# Fitting a helical minibinder to a nucleotide adenylyltransferase

This site poses a problem of mixed chemistry. Aromatic and aliphatic side chains lie among arginines, lysines and acidic residues, so a binder has to cover a greasy surface while accommodating the charges around it. The target is a probable nicotinate-nucleotide adenylyltransferase from a Deltaproteobacteria bacterium, and the binder is a 75-residue minibinder with three helices.

Target sequence: MRIALFGGSFNPPHLGHVGFCRLLLEGGSPQPPHPGKEREGEKGSEQPEGERLPAIEAVWMIPCYTHPFGKPLAPFEDRLAMCERAIPGELTGRIVVSAVEAEIRTGRTIDLIRHLLGRHPEHTFFFAVGSDILDEVHRWKDFGEIRALVPLIVIPRVGWEKGGAHAPLPDIRSREIRRRIAAGEPYRDLVPPAVADYIEERGLYR

Starting binder: MNFEFETIDEFFEKMPEVLEEIGDNLTEEEYDRLEDKMIELLIAYANIPGSSKEELKEKLKEASDYLKELYEKYQ

The predicted pose of the binder on its target:
């Protein structure tokens, strides 16, 4: 299967994350050039044009085990549970939550990618970026090696698309949701209803 | 520390080291602004229709200059 790896803190997951998964599954998004792949016969170009995203068959949401800056995260098990509750019913089986980072524990995306490539030779993996990128900054240390192993998928945030109308993604950030919860401000319109219910039930972010 | 990056790989290899040192000092606005510059850089790198090598160099310089500014502010 063609699988997009969507890493993040998901602290909490929100409608922006769900929208990102939907865009990955729709296909047709531009991709950066893969540095370890050269197109045969291409001439006169120092950098090939990006290709449209191949049809992604599943998105794996991969909550990080720890945060690189030591910032507090909701417990890993709660973030997994919230990600499961964020999945729209019609996308069950197309969006999968993976606890694989608890197995790797190094915090290095290169180790995660090598693990997945070894364990799942039947899959083709893509590394997806474009949401909460600084929550994943620790994953960029091995950027050159990561790009050599798997294609990157870059999806623009709100309000950017060169040469045409941009795809609307909600401009939602987990830190704003956490701030609202701590301040007793309304936040439910920023997350899937089942995620909001889980947050209230567990008393998270207060 | 050197913030004259010639490639996107150099930027993304050094950026986590800088943020380990200063990331806890960043304001919410500084965090958001750095994040936006990194996304703009990745979009220019993707060569999304209309992007050029000149645009990639420009976005790399913009991200690098801002990272340098933050580093110098919190030294």
């Amino acid at each position: 299967m063609r699988i997009a790896l969507f890493g993040g803190s998901f602290n909490p997951p929100h409608l922006g994350h769900v929208g990102f998964c939907r865009l990955l599954l729709e296909g047709g998004s531009p991709q950066p050039p893969h540095p370890g792949k050269e197109r045969e016969g291409e001439k006169g170009s120092e950098q090939p044009e990006g290709e449209r995203l191949p049809a992604i068959e599943a998105v794996w949401m991969i909550p990080c085990y720890t945060h690189p800056f030591g910032k507090p995260l909701a417990p890993f098990e709660d973030r997994l549970a919230m990600c499961e509750r964020a999945i729209p019913g019609e996308l069950t089986g197309r969006i999968v939550v993976s606890a694989v980072e608890a197995e790797i524990r190094t915090g290095r995306t290169i180790d995660l990618i090598r693990h997945l490539l070894g364990r799942h030779p039947e899959h083709t993996f893509f590394f997806a970026v474009g949401s909460d990128i600084l929550d994943e900054v620790h994953r960029w240390k091995d950027f050159g090696e990561i790009r050599a192993l798997v294609p990157l998928i870059v999806i623009p945030r709100v309000g950017w698309e060169k040469g045409g109308a941009h795809a609307p993604l909600p401009d939602i950030r987990s830190r704003e949701i956490r701030r609202r919860i701590a301040a007793g401000e309304p936040y439910r319109d920023l997350v899937p209803p089942a995620v909001a219910d889980y947050i209230e039930e567990r008393g998270l972010y207060r | 520390m050197n913030f004259e990056f010639e490639t996107i790989d150099e930027f993304f290899e050094k950026m986590p080291e800088v943020l380990e040192e200063i990331g806890d000092n960043l304001t919410e606005e500084e965090y958001d602004r750095l994040e936006d510059k990194m996304i703009e850089l990745l979009i220019a790198y993707a060569n999304i229709p209309g992007s050029s090598k000149e645009e990639l160099k420009e976005k790399l310089k913009e991200a690098s200059d801002y990272l340098k500014e933050l580093y110098e502010k919190y030294q």

Every structure and outcome here comes from computational prediction, and no binding has been measured. Each round mutates the running best, initially the starting binder, and is compared with it.

## Helix 2 and the target's arginines

Round 1 raises a flag on E35->V + Y45->I + I48->F + E55->Y: a large predicted affinity loss. The variant has no reliable docked position, so only the old contacts can guide us. Binder E35 hydrogen-bonds to the backbone of target I133 and L134 and forms a salt bridge with target R173, and valine can do neither. Binder Y45 hydrogen-bonds to target R147, binder I48 rests on target W160, and E55 has no stable contact. Losing the polar bonds is a plausible cause, though no mutation is tested alone.

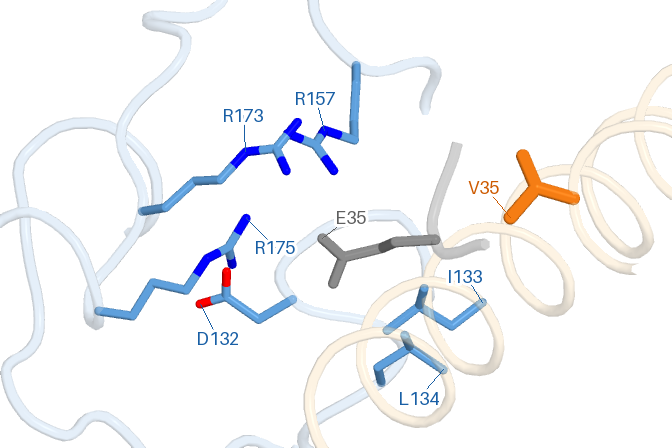
E35->V laid onto the earlier pose near target I133, L134 and R173, with the old side chain gray, the new one orange and target residues blue. The close-ups each come from a single predicted structure, whose polar contacts are dashed; the text goes by what most predictions agree on, which may be fewer bonds.

In round 2, D9->G + E13->I + E35->H + I39->V appears to leave the modelled binder far worse at binding the target. Again the placement is too uncertain to read. The mutations remove binder D9's salt bridge with target R147 and the carboxylate of binder E35. They also shorten binder I39, which lies against target I133, and replace E13, which only grazes the target. Glycine may weaken helix 1 as well.

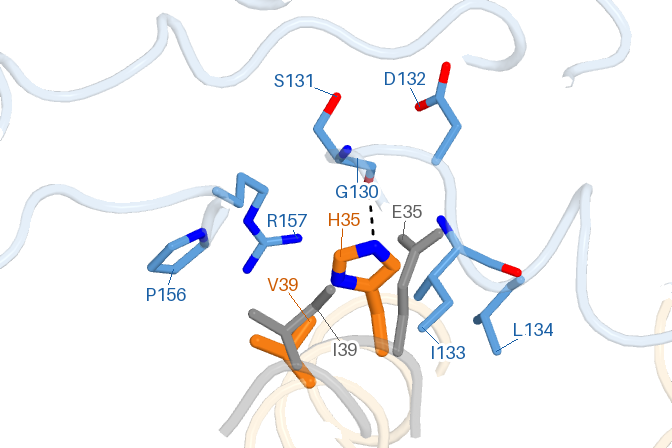
E35->H + I39->V near target D132, I133, L134 and R157.

With E28->K + D32->N + L42->Y + E55->F in round 3, the predicted complex seems far more loosely bound, and no dependable pose emerges. In the starting design, binder E28 pairs with target R175, and binder D32 with both R173 and R175. Reversing one charge and neutralizing the other probably suits these arginines poorly. Tyrosine also brings bulk and a hydroxyl to where binder L42 meets target W140, F143 and V154. The starting design remains the running best.

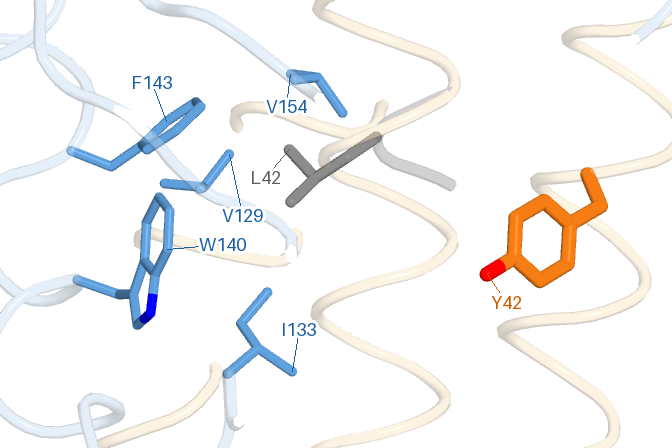
L42->Y laid onto the earlier pose among target I133, W140, F143 and V154.

## The end of helix 1 and the middle of helix 2

Round 4 modifies the binder through G23->E, and its predicted affinity rises sharply. Binder G23, in helix 1, has no stable target contact, whereas the glutamate forms a salt bridge with target K71. The pose also shifts: binder F12 gains target V137 and binder E20 gains target F69, while contacts such as binder I48 with target W160 disappear. The new charge pair, the better helix former and the reseating may all contribute. E23 is carried forward.

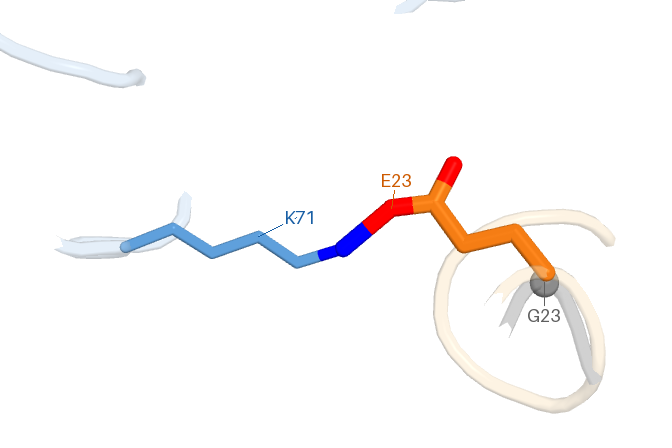
G23->E beside target K71, with the old binder laid onto the new pose.

Round 5 sets M38->L + K53->M + K57->E + A63->V against the running best, and the advantage in predicted binding goes to the variant. Binder M38 touches target I133 and L134, while leucine settles on I133 alone. The other three positions lie in helix 3 and have no lasting target contact. Elsewhere, binder D9 trades its salt bridge with target R147 for a hydrogen bond to the backbone of target F143. All four mutations are kept, although this round cannot apportion the credit.

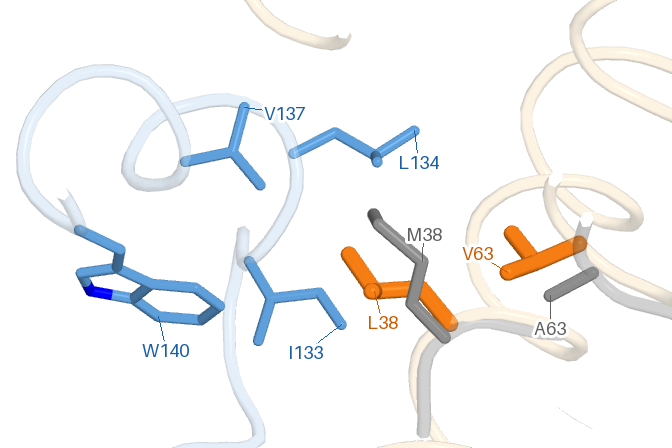
M38->L + A63->V, with target I133, L134, V137 and W140.

The flag on L38->M in round 6 is a possible affinity loss in the prediction. This reversal isolates one of the previous mutations. The restored methionine only brushes target I133, L134, V137 and W140, and binder F12 loses target V137. Leucine, branched and less flexible, probably fits this hydrophobic spot more firmly, so it stays.

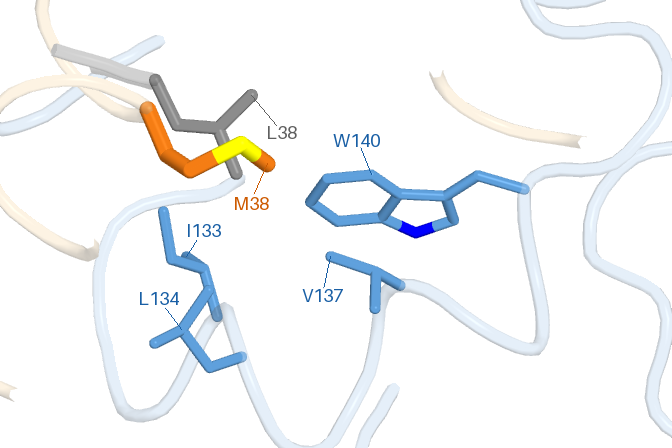
L38->M facing target I133, L134, V137 and W140.

## Aromatic and aliphatic side chains in helices 1 and 2

In round 7, Y31->L appears to make the binder worse at binding the target in this model. Binder Y31 lies against target L134, R173 and R175 and hydrogen-bonds to target D135. Leucine keeps those three neighbours and gains a backbone hydrogen bond to R173, but loses the bond to D135. Tyrosine likely suits this boundary because it offers both a packing surface and a polar tip. Y31 is retained.

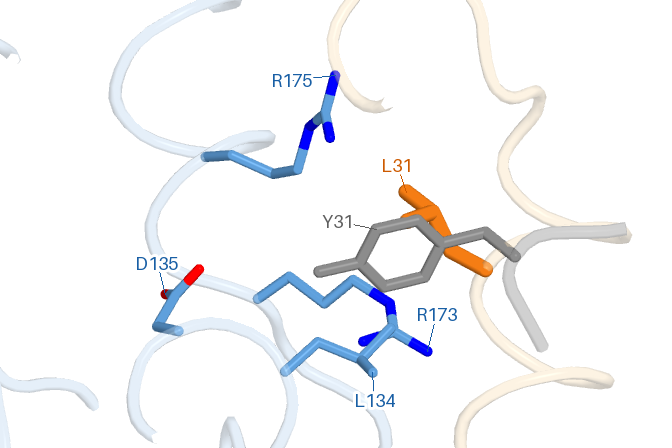
Y31->L among target L134, D135, R173 and R175.

Round 8 brings F12->Y + E20->W + E40->M + L42->Y, and the modelled complex seems much more loosely bound. Binder position 12 loses target V137, and tryptophan at 20 gives up a salt bridge with target K71. Binder M40 newly reaches target P35 and W160, while Y42 adds target V129 and I133 to leucine's partners. Extra contacts need not mean a better fit, since both tyrosines bring hydroxyls into greasy surroundings. The variant is set aside.

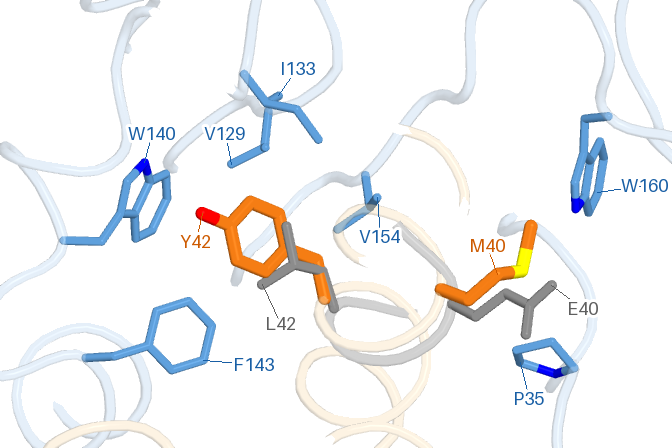
L42->Y + E40->M, with target P35, V129, I133, W140, F143, V154 and W160.

Round 9 applies F12->Y alone, and predicted affinity falls steeply. Binder F12 nestles against target V137, W140 and F143. Tyrosine keeps the two aromatic partners but loses V137, as does nearby binder P16. A hydroxyl is costly to bury without a hydrogen-bond partner, which may explain the result. This mutation could by itself account for round 8, leaving its companions there unresolved. F12 stays.

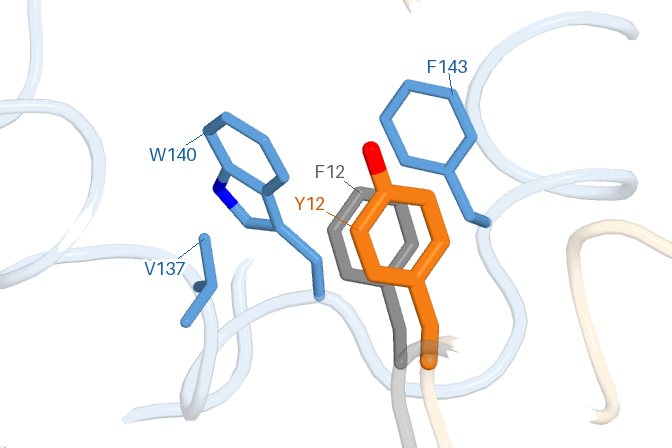
F12->Y against target V137, W140 and F143.

Round 10 compares E20->Q + L34->F + L42->Y + N47->E with the running best, which holds a wide advantage in predicted binding. Binder Q20 still touches target F69 but cannot form the salt bridge with K71, and F34 meets target L134 as leucine does. Binder Y42 trades target V154 for V129 and I133, and position 47 loses target H34. Binder I8 and D9 also lose target F143, suggesting that the larger side chains disturb the seating of helix 1.

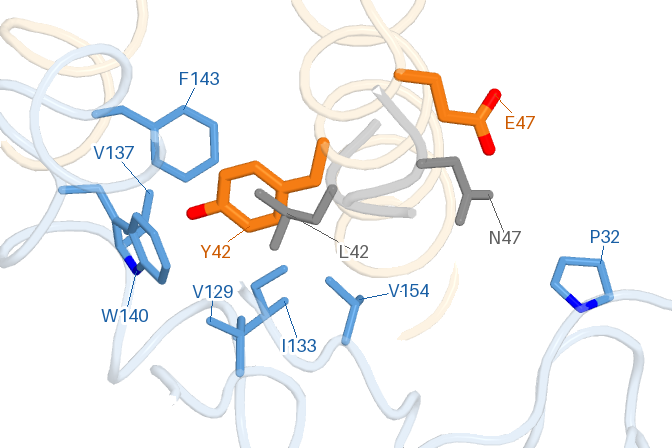
L42->Y + N47->E, with target P32, V129, I133, W140, F143 and V154.

## In and around the contact face

Round 11 flags F11->L + K14->V + A44->V as a possible gain in computed affinity. None of these positions, two in helix 1 and one in helix 2, holds a steady target contact before or after. Elsewhere, binder E35 gains a hydrogen bond to the backbone of target L134, and binder Y45 exchanges a backbone hydrogen bond to target R147 for packing against it. The contacts offer no clear explanation, though altered packing within the binder is conceivable. All three mutations join the running best.

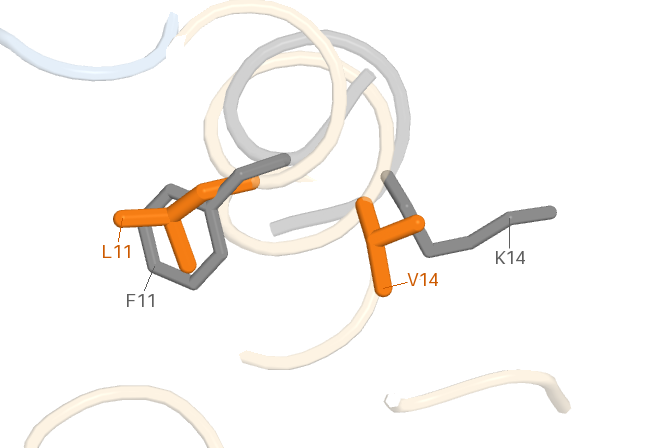
F11->L + K14->V, with no target residue near enough to be drawn.

In round 12, E21->Q + E28->D + I48->L appears to leave the modelled binder no better or worse at binding. Binder position 21 stays clear of the target, and aspartate at 28 remains near the like charge of target E176. Binder position 48 hydrogen-bonds to target R147 through its backbone, which leucine supplies equally well. These conservative swaps preserve the local chemistry and are not carried forward.

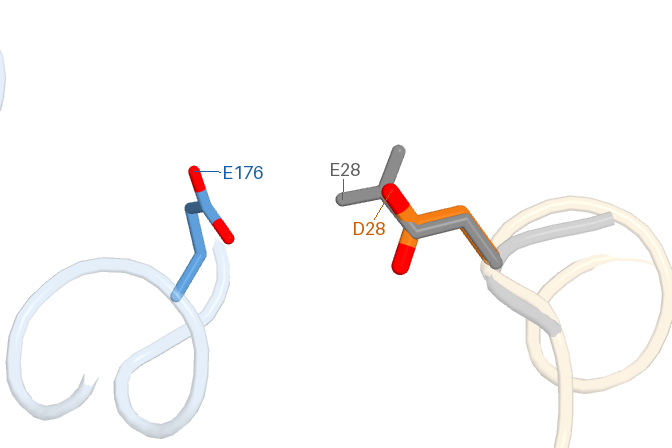
E28->D near target E176.

With L34->F alone in round 13, the predicted complex seems far less tightly bound. Both side chains touch target L134, but with phenylalanine present, binder L19 loses its own contact with that residue. The ring may be too bulky for the place where helices 1 and 2 close around L134. This mutation could be enough to explain round 10, so L42->Y still has no separate verdict. L34 stays.

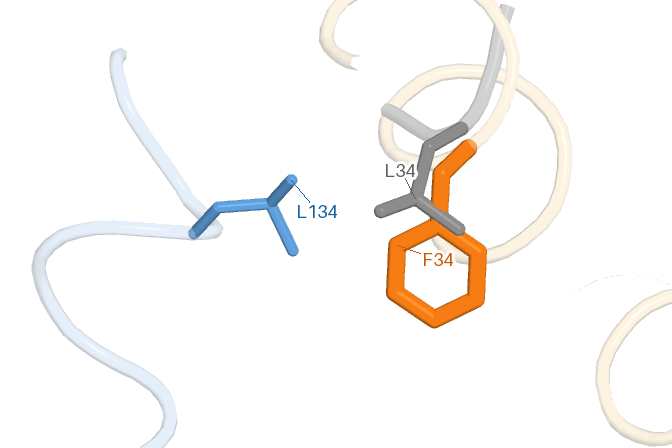
L34->F beside target L134.

Round 14 changes the binder through E21->I, and its predicted affinity holds steady. Neither side chain at this helix 1 position engages the target. Together with round 12, this suggests a position tolerant of charged, polar and hydrophobic residues. The running best keeps E21.

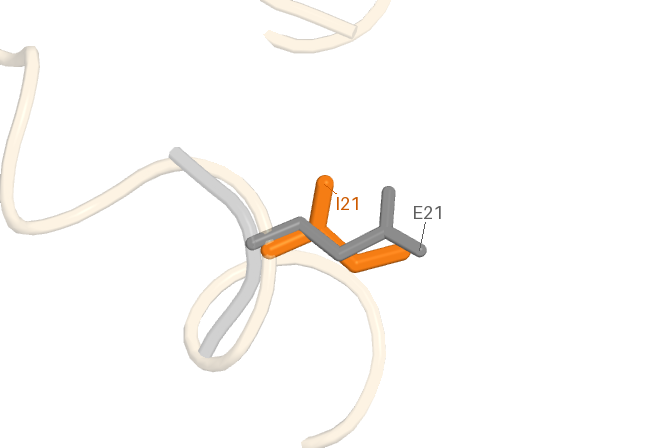
E21->I, with no target residue close enough to appear.

## Charge pairs and the aromatic patch

Round 15 pits M15->L + E23->K + E35->K + S51->A against the running best, and predicted binding strongly favors the running best. Lysine at binder position 23 loses the salt bridge with target K71. At 35, it loses the hydrogen bonds to the backbone of target I133 and L134 and the salt bridges with R157 and R173, and sits near R157's positive charge. Binder L15 keeps target V137, and A51 merely skims target H34. The charge reversals are the likeliest causes, though neither is isolated.

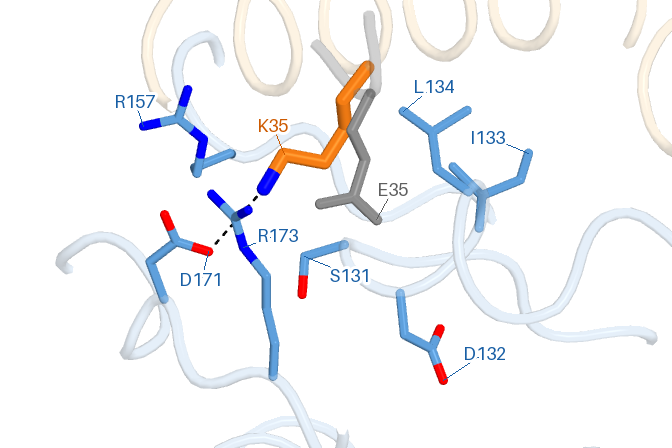
E35->K among target S131, I133, L134, R157 and R173.

Round 16 puts a flag on I8->V + F12->Y + E28->P + Y45->S: a large expected loss of affinity. The shorter binder V8 hardly reaches target F143, and Y12 again loses target V137. Serine at binder position 45 gives up tyrosine's packing against target F143 and R147, leaving a backbone hydrogen bond to R147. Proline at 28 removes a like-charge approach to target E176. Since F12->Y alone carries a large predicted penalty, the others' share is unknown. The variant is not kept.

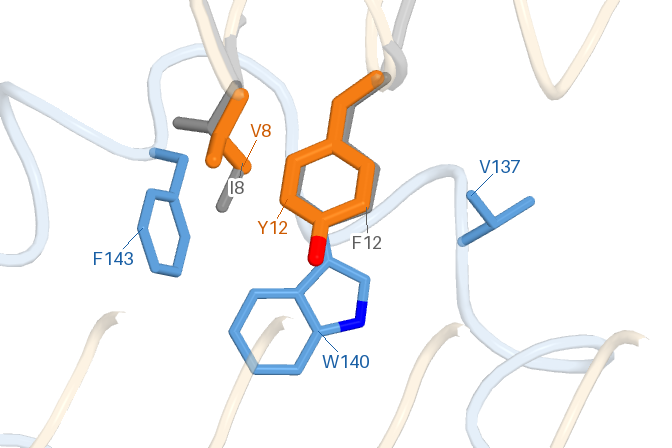
F12->Y + I8->V against target V137, W140 and F143.

## What this target asks of a binder

The best design overall comes from round 11 and carries F11->L + K14->V + G23->E + M38->L + A44->V + K53->M + K57->E + A63->V. It is predicted to bind far better than the start, with a confidently modelled interface.

Final binder: MNFEFETIDELFEVMPEVLEEIEDNLTEEEYDRLEDKLIELLIVYANIPGSSMEELEEKLKEVSDYLKELYEKYQ

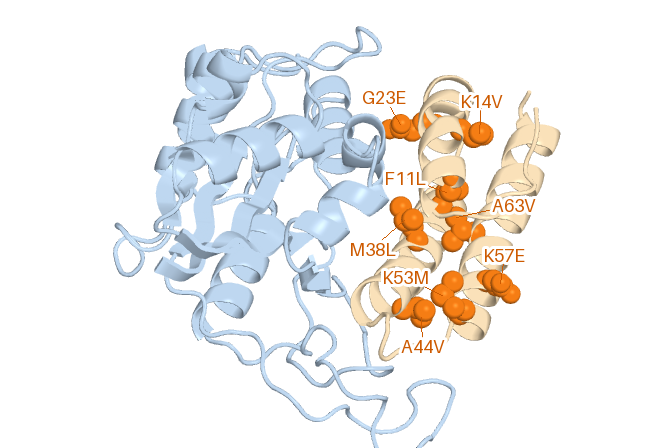
The whole final complex, with the target pale blue, the binder pale orange and the side chains that differ from the start as orange spheres.

The predictions favor a closely fitted hydrophobic center. Single mutations support phenylalanine at binder position 12 against target V137, W140 and F143, leucine at 34 against target L134, and leucine at 38 against target I133. Binder I8, I39, L42 and Y45 extend this surface, although their separate contributions are untested.

Around that center, the predictions favor complementary polar groups: glutamate at binder position 23 for target K71, and tyrosine at 31 for target D135. Glutamate at 35 also looks worth keeping, since it engages both the target backbone and R157 and R173, though it is only ever replaced alongside other residues. Binder position 21 appears free to vary.

The predictions argue against a hydroxyl at binder position 12, an aromatic ring at 34, methionine at 38 and leucine at 31. With less certainty, they also disfavor tyrosine at 42 and positive charges facing the target's lysine and arginines.